Mutating a nanobody against a nonstructural protein

The target was a nonstructural protein, or possibly one domain of it, and the binder was a 124-residue nanobody (VHH).

Target sequence: MVFGVYVVRDLKSTFMTPTVDQNDSTAARNFAHAVMKSDSVISSHKSDFELYKIATFDNETGSIVPLEVKELVVEGVNF

Starting nanobody: QVQLQESGGGLVQAGGSLRLSCAASEHTDSILVLGWFRQAPGKEREFVAAIITVVDITYYADSVKGRFTISRDNAKRTQYLQMSSLKPEDTAVYYCAASKVLRRETRPENYDYWGQGTQVTVSS

This is the structural model for those sequences.
């Protein structure tokens, strides 16, 4: 099975630690919940955070393949 | 690749109600936003409503808040726009739209897939 490798970008800092999710929709849902349920800097600075897909992971071969260009999935400003 | 088809438009008296439907041609579990836009003669296409599919959060243009409701049925691959308390200024061609990338939902350039439109005419 091929999974996506995702990172959250803080536009004021760096990329956060990558996570693996089944697909873009699952990653987007997890990001949305993190942004909306937070009463911290994430929720007060939503436009500073974006979700990208950066690679694929094949759990049958163990291969991680970087994408040639990071793919924007979600902008935090929509929340 | 995704094809959208609107239905449910027509002629209605002011104060009346209509429900628009938008069916997708295939299962699209990668769609992150569904939207409705409208275009009156001689005017630019304007935002009406949107829903973020993964969390079901809705957005509305100020001109339709409290009168229109966007919803969807994943099993049927269909989104709906319930329009109530219709006014003559709601007369337009209504378009459904979708995108696999969630950006500012009010901007038509952020949507990749569009239906052909359905006419809504509200008589006074």
């Amino acid at each position: 099975m091929v999974f996506g490798v995702y990172v959250v970008r803080d536009l004021k800092s760096t990329f956060m630690t990558p996570t693996v999710d089944q697909n873009d929709s699952t990653a987007a849902r997890n990001f949305a919940h993190a942004v909306m349920k937070s009463d911290s800097v994430i929720s007060s600075h939503k436009s500073d955070f974006e979700l990208y897909k950066i690679a694929t992971f094949d759990n049958e071969t163990g291969s991680i393949v970087p994408l040639e260009v990071k793919e924007l999935v979600v902008e935090g400003v929509n929340f | 690749q995704v094809q959208l088809q609107e239905s449910g438009g027509g002629l209605v008296q002011a104060g009346g109600s209509l429900r628009l439907s938008c069916a997708a041609s295939e299962h699209t579990d990668s769609i992150l936003v569904l939207g409705w836009f409208r275009q009156a003669p001689g005017k630019e296409r304007e935002f009406v409503a949107a829903i973020i599919t993964v969390v079901d959060i809705t957005y509305y243009a100020d001109s339709v808040k409290g009168r229109f409701t966007i919803s969807r049925d994943n099993a049927k691959r269909t989104q709906y726009l319930q329009m109530s308390s219709l006014k003559p200024e709601d007369t337009a061609v209504y378009y459904c739209a979708a995108s696999k990338v969630l950006r500012r939902e009010t901007r038509p350039e952020n949507y990749d897939y569009w239906g052909q439109g359905t006419q809504v005419t509200v008589s006074s």

The site on the target comprised a helical face (S25, A28, R29, A32, H33, M36), a strand (L72 to E75) and the C-terminal tail (V77, N78, F79). Numbering is sequential along each chain, with no antibody scheme applied. All structures and binding outcomes here were computed, not measured. Each mutant was built on the working design, meaning the best so far, and compared with it. Mutated positions always belong to the nanobody.

1. The first mutant changed L to N at position 102 and R to F at 104, both in CDR3. L102 had paired its backbone with target V73 and E75 and lain against V74, N78 and F79, while R104's backbone hydrogen-bonded to N78. The pair was likely very detrimental to binding, and the starting design was kept. No reliable complex emerged, perhaps because a polar amide suited the greasy V74/F79 patch poorly.

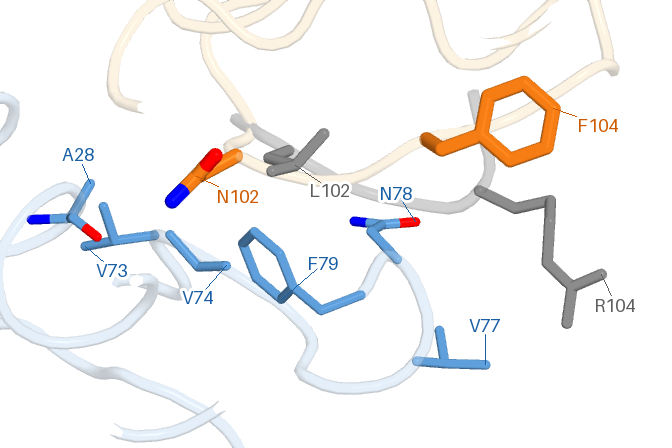
L102N and R104F, laid onto the earlier design's pose near target V74, N78 and F79, with old side chains gray, new ones orange and target residues blue. Each close-up shows one of several predicted models, with close polar atoms joined by dashes; only those that persist from model to model count as bonds in the text.

2. Next came I to V at position 52 in CDR2 and L to V at 102. Both old side chains had touched target F79. The mutant was predicted to perform about like the working design and was not adopted. V52 only grazed F79 and V102 lost it, but the backbone pairing survived, and nanobody D29 gained a hydrogen bond to target N23. Smaller hydrophobic residues seemed tolerable here.

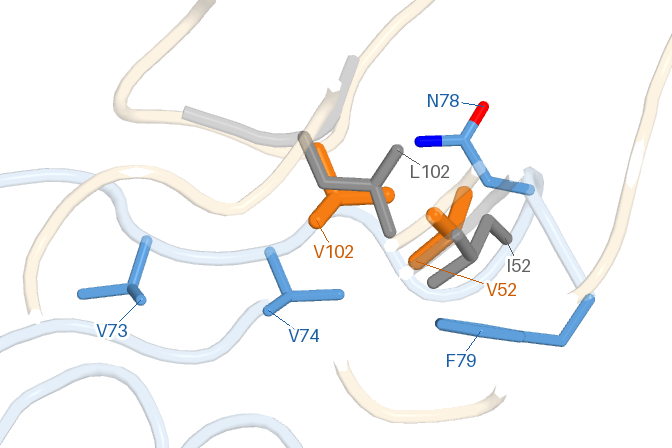
L102V and I52V beside target V73, V74, N78 and F79.

3. This mutant combined L to M at position 34, I to F at 57 and E to L at 105. L34 had no consistent target contact, I57 rested on target M36, and E105 brushed N78. It was a stronger predicted binder and became the working design. F57 lay against F79, L105 met N78 through packing and a backbone hydrogen bond, and M34 stayed off the interface. Nanobody R104 gained contacts with E75 and V77, while Y59 and L102 lost their bonds to N78. Better nonpolar cover of the tail may have helped, though no mutation was isolated.

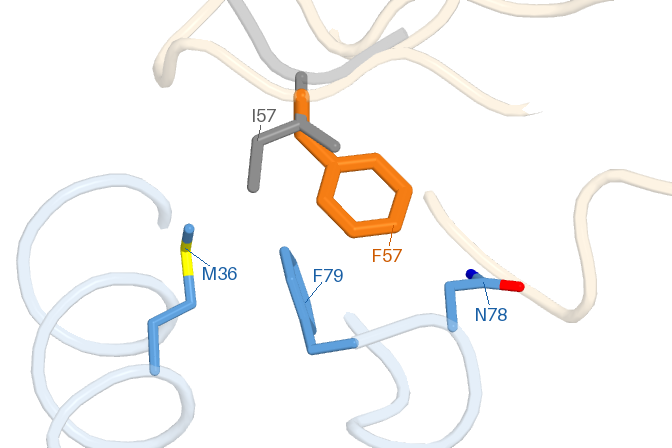
I57F with target M36, N78 and F79.

4. V went to I at position 55, and N to H at 110. V55 had sat against target A32 and M36, and N110 made no lasting contact. Together they produced a predicted loss in binding and were dropped. H110 remained uninvolved, but I55 traded M36 for F79, which nanobody F57 no longer touched. The extra methyl group may have crowded that neighbor out.

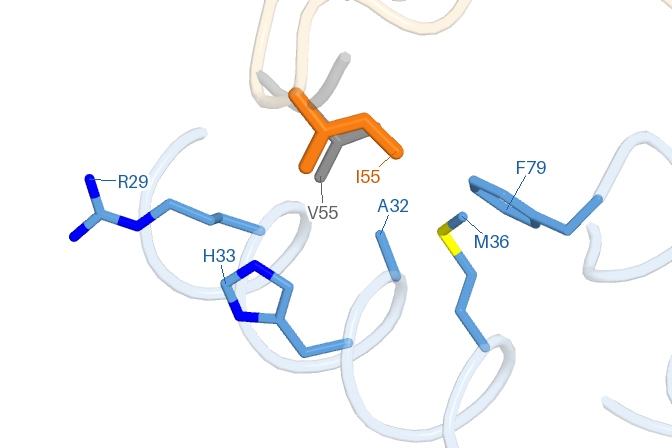
V55I among target R29, A32, H33, M36 and F79.

5. The mutations here were L to A at position 32 in CDR1 and V to Y at 101. L32 had bridged target A28 and V73, and V101 had nestled against L72 and V73. The combination was likely highly detrimental to binding, so it was discarded. Its placement was uncertain, but removing one close nonpolar fit and enlarging the other could have disrupted the patch around V73.

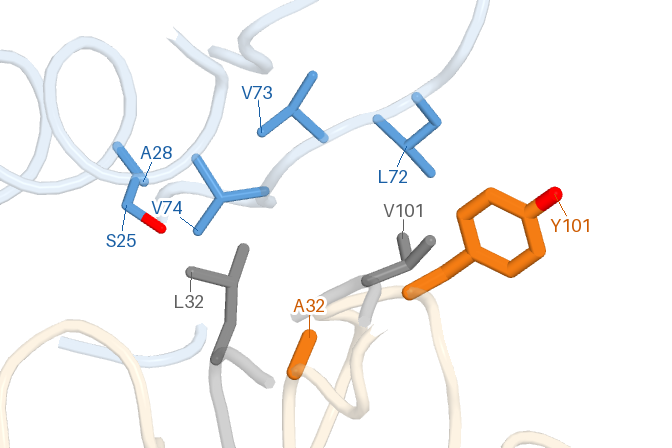
V101Y and L32A near target A28, L72 and V73.

6. Two arginines were replaced, R to S at position 103 and R to Y at 104. R103 had lain along target L72 and E75 with its backbone bonded to N78; R104 touched V77 and made a backbone bond to E75. In the prediction, this mutant badly underperformed the working design, with no dependable docking. Losing positive charge near acidic E75 was one plausible cause.

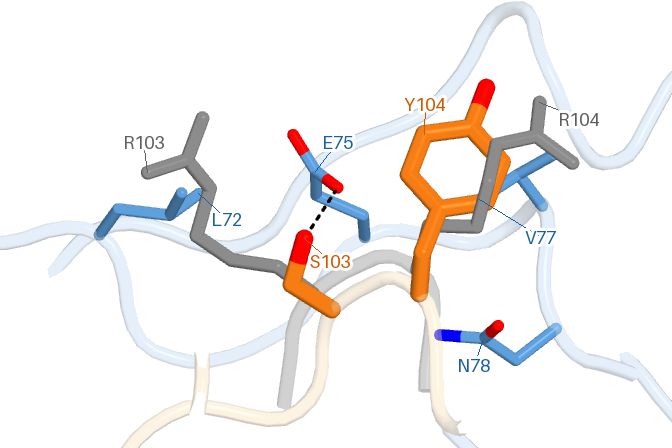
R103S and R104Y near target L72, E75, V77 and N78.

7. This one carried F to L at position 57, V to L at 101 and R to N at 103. The old residues had covered target F79, L72/V73 and L72/E75/N78, respectively. It was a far weaker predicted binder and was set aside. Without a trustworthy structure, I could only suspect that leucine fitted differently from valine and that asparagine lacked arginine's reach.

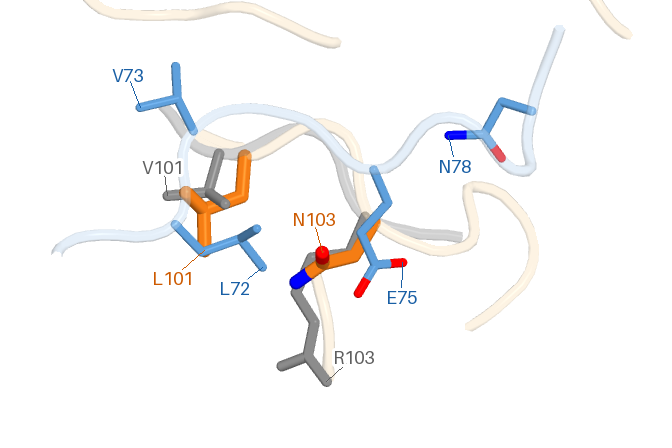
R103N and V101L, laid onto the earlier design's pose by target L72, V73 and E75.

8. K to I at position 100 accompanied L to N at 102. K100 had only skimmed target V73, whereas L102 paired with the strand and touched V74 and F79. These produced a large predicted loss in binding and were not kept. Again there was no credible complex. N102 had now failed with different partners, which pointed toward a need for a nonpolar side chain there.

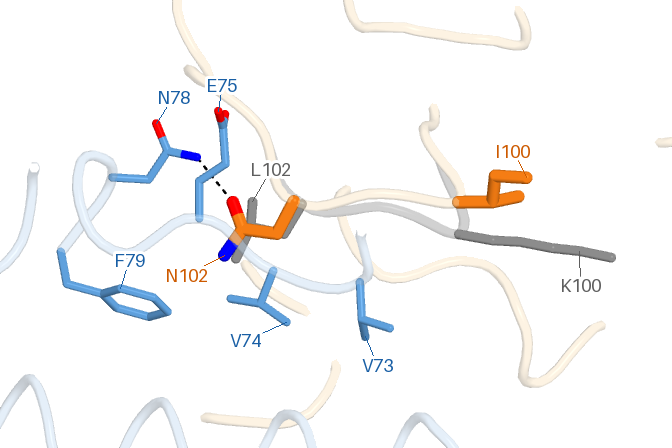
L102N and K100I near target V73, V74, E75 and F79.

9. The changes were V to P at position 54, V to W at 101 and L to M at 105. V54 had spanned target S25, A28 and R29, V101 met L72 and V73, and L105 held N78. The set was likely very detrimental to binding and was rejected. M105 preserved its contacts, but P54 kept only R29, and W101 made just glancing contact with E71, L72 and V73. Nanobody D29 also lost S25, and L32 lost V73. The grip on both helix and strand appeared to loosen.

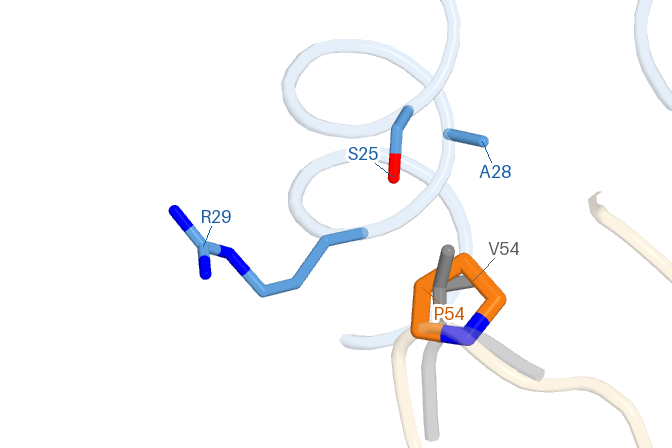
V54P against target S25, A28 and R29.

10. V became N at position 101 and R became Q at 103, both residues having touched target L72, along with V73 and E75 respectively. The mutant was predicted to underperform the working design, which stayed. N101 kept only V73, Q103 retained L72 and N78 but lost E75, and nanobody R104 lost its E75 bond. Although L102 regained N78, the neutral amides seemed to hold the strand less well.

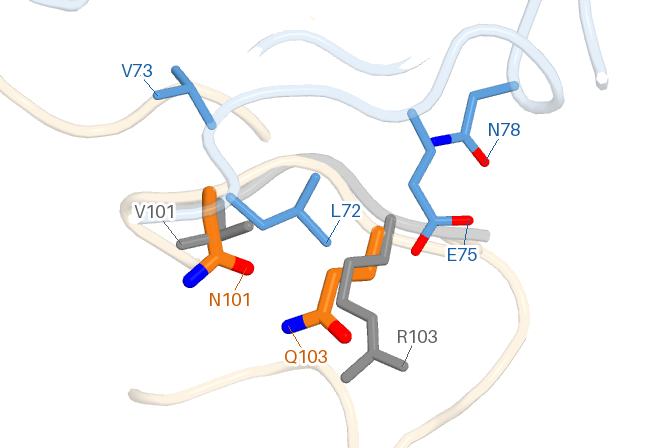
R103Q and V101N by target L72, V73, E75 and N78.

11. This mutant had V to T at position 101, next to target L72 and V73, and L to P at 105, whose backbone had bonded to N78. It was a much weaker predicted binder, lacked a convincing bound structure, and went no further. Threonine put a hydroxyl on a nonpolar patch, and proline has no backbone NH to donate, so either could have been responsible.

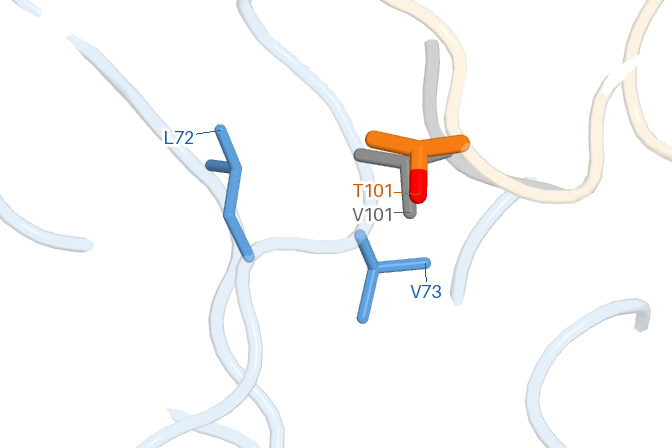
V101T beside target L72 and V73.

12. V to I at position 55 was joined by F to I at 57 and L to Y at 105. The old residues had contacted target A32/M36, F79 and N78, respectively. The three produced a predicted loss in binding and were left behind. I55 again shifted toward F79, I57 sat on M36, and Y105 kept N78. Nanobody Y59 and L102 regained bonds to N78, so the contacts did not clearly explain the loss, though I55 was common to this mutant and mutant 4.

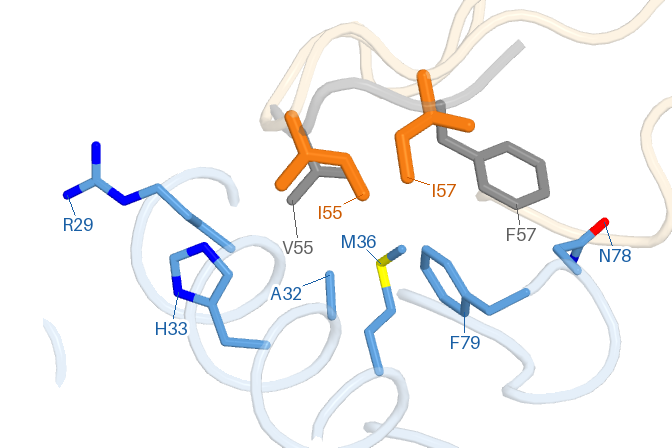
V55I and F57I near target A32, M36, N78 and F79.

13. Here L went to N at position 32, F to M at 57 and L to Y at 105, replacing residues that touched target A28/V73, F79 and N78. This was likely strongly detrimental to binding, and the working design stood. The model found no reliable arrangement. Since Y105 had still docked in mutant 12, suspicion fell more on M57 or on losing L32's nonpolar bridge.

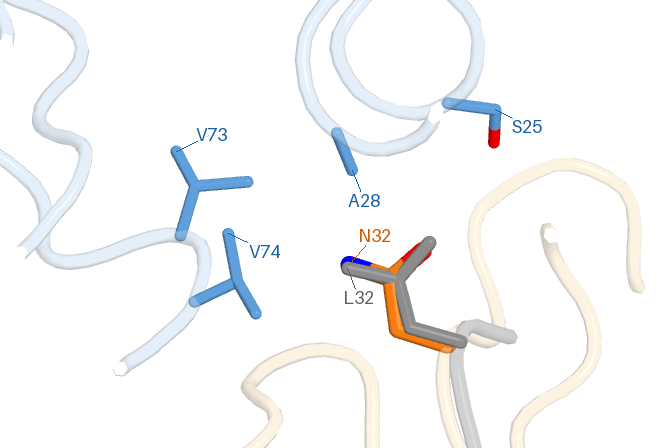
L32N near target S25, A28, V73 and V74.

14. CDR3 received V to I at position 101, L to R at 102 and R to H at 104. These positions had faced target L72/V73, the strand and F79, and E75/V77. The mutant was predicted to fall far short of the working design and was dropped. Its binding mode was unresolved, but a charged side chain on the V74/F79 patch seemed a likely liability.

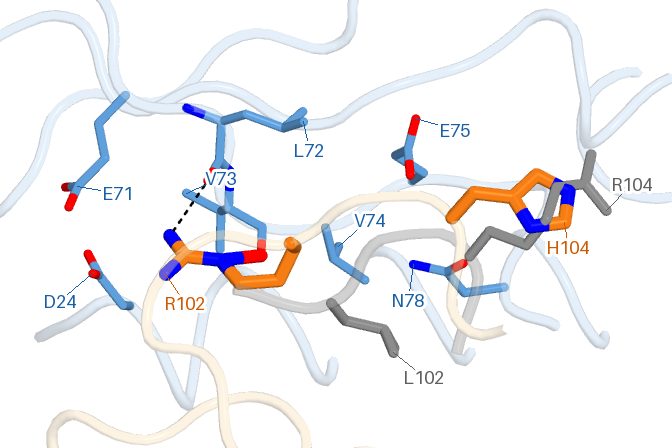
L102R and R104H near target V73, V74, E75 and N78.

15. F to V at position 57 came with V to W at 101 and R to W at 103. F57 had covered target F79, and the other two had flanked L72. This was a far weaker predicted binder, with no believable complex, and was not retained. Two indole rings may have been too bulky for the strand surface.

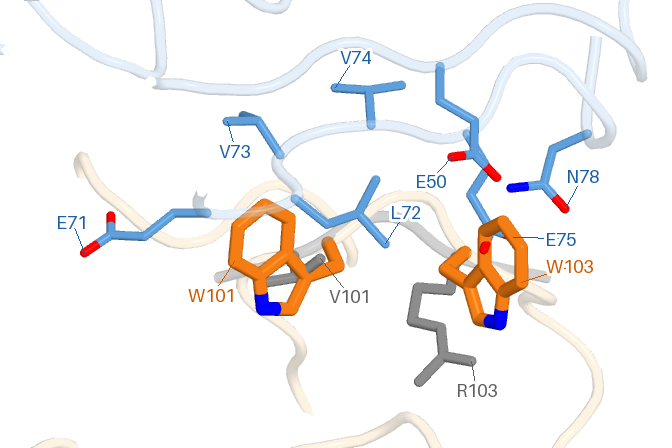
R103W and V101W, laid onto the earlier design's pose near target L72, V73 and E75.

16. The arginines changed again, R to Y at position 103 and R to V at 104, where they had touched target L72, E75, V77 and N78 between them. This produced a large predicted loss in binding, so both arginines stayed. The mutant could not be placed reliably. Like mutant 6, it suggested that hydrophobic or aromatic surface could not replace long, basic side chains here.

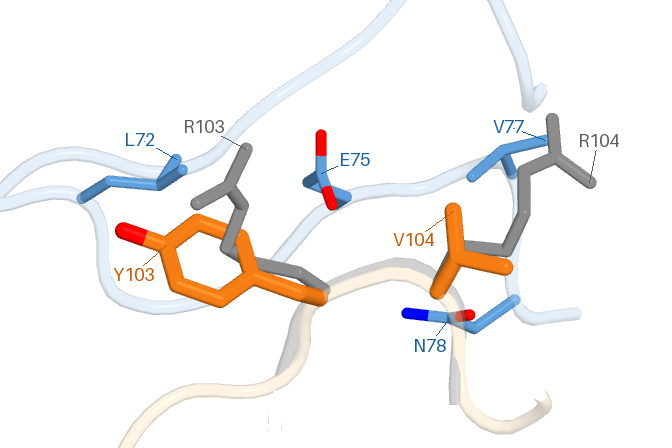
R103Y and R104V near target L72, E75, V77 and N78.

17. L went to V at position 102 and to I at 105. L102 had paired with the target strand and touched V74 and F79, while L105 engaged N78. The pair was likely beneficial for binding and became the working design. V102 kept the pairing and V74 but lost F79, and I105 kept N78. Elsewhere V55 gained R29 and F57 gained N78, while L32 lost V73 and R104 its E75 bond. Beta-branched residues favor extended backbones and may have steadied CDR3, but the contacts alone did not explain the gain.

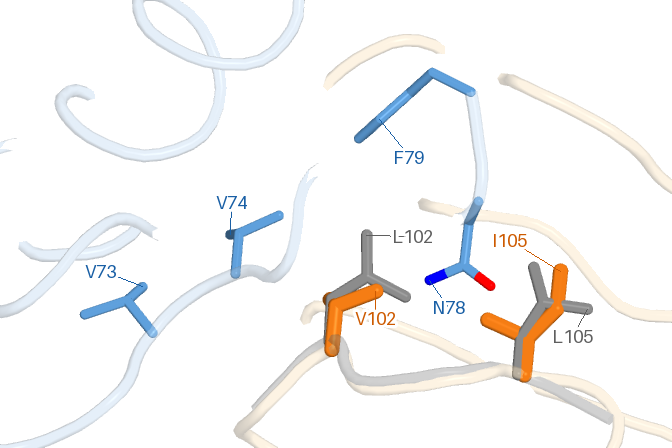
L102V and L105I by target V73, V74, N78 and F79.

18. This mutant changed F to R at position 57 and V back to L at 102. F57 had lain against target N78 and F79, and V102 had paired with the strand beside V74. It was predicted to outperform the working design and replaced it. R57 lay along M36 and hydrogen-bonded to the backbone of F79, while L102 recovered F79. Nanobody L32 regained V73 and Y59 its bond to N78, although V55 lost R29 and A32. Arginine's long stem and polar tip plausibly served helix and tail at once, but its effect was not separated from leucine's.

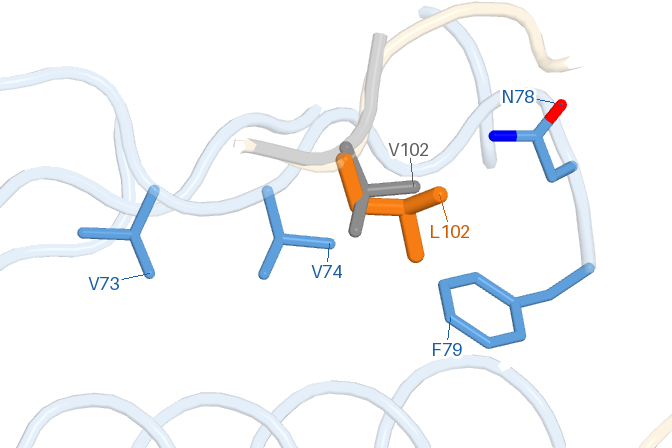
V102L with target V73, V74, N78 and F79.

19. Y became V at position 59 and L became T at 102. Y59 had rested on target N78 and hydrogen-bonded to its backbone, and L102 had held the strand and F79. The mutant was a much weaker predicted binder, had no dependable structure, and was discarded. Valine could not supply tyrosine's hydrogen bond, and threonine was another polar residue at 102.

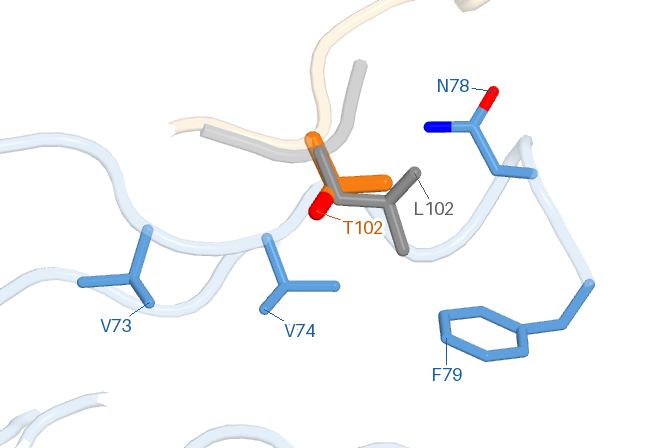
L102T near target V73, V74, N78 and F79.

The best design overall was mutant 18, which differed from the start by L to M at position 34, I to R at 57 and E to I at 105. It was predicted to bind far better than the start, with moderate confidence in the modelled interface.

Final nanobody: QVQLQESGGGLVQAGGSLRLSCAASEHTDSILVMGWFRQAPGKEREFVAAIITVVDRTYYADSVKGRFTISRDNAKRTQYLQMSSLKPEDTAVYYCAASKVLRRITRPENYDYWGQGTQVTVSS

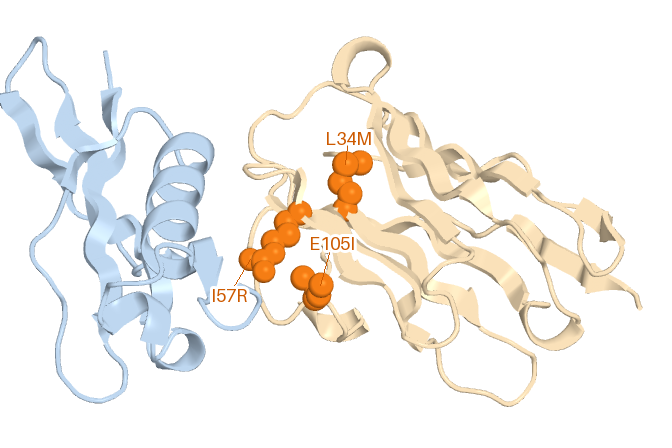
The whole final complex, with the target pale blue, the nanobody pale orange and side chains that differ from the start as orange spheres.

The predictions favored a CDR3 that paired its backbone with target V73 and E75 through a nonpolar residue at 102, leucine or valine. Around it they favored compact V101 on L72/V73, R103 (salt-bridged to E75 in the final model), R104 by V77, and isoleucine or leucine at 105 against N78. On the helix, they favored keeping nonpolar L32, V54 and V55. Toward the tail, the best arrangement had I52 on F79, Y59 bonded to N78, and R57 reaching both M36 and F79's backbone.

They disfavored polar or charged residues at 102, every replacement tried at 32, 101, 103 and 104, isoleucine at 55, and proline at 54 or 105. Because mutations always came in groups, these preferences are inferences, firmest where a position gave the same result with different partners.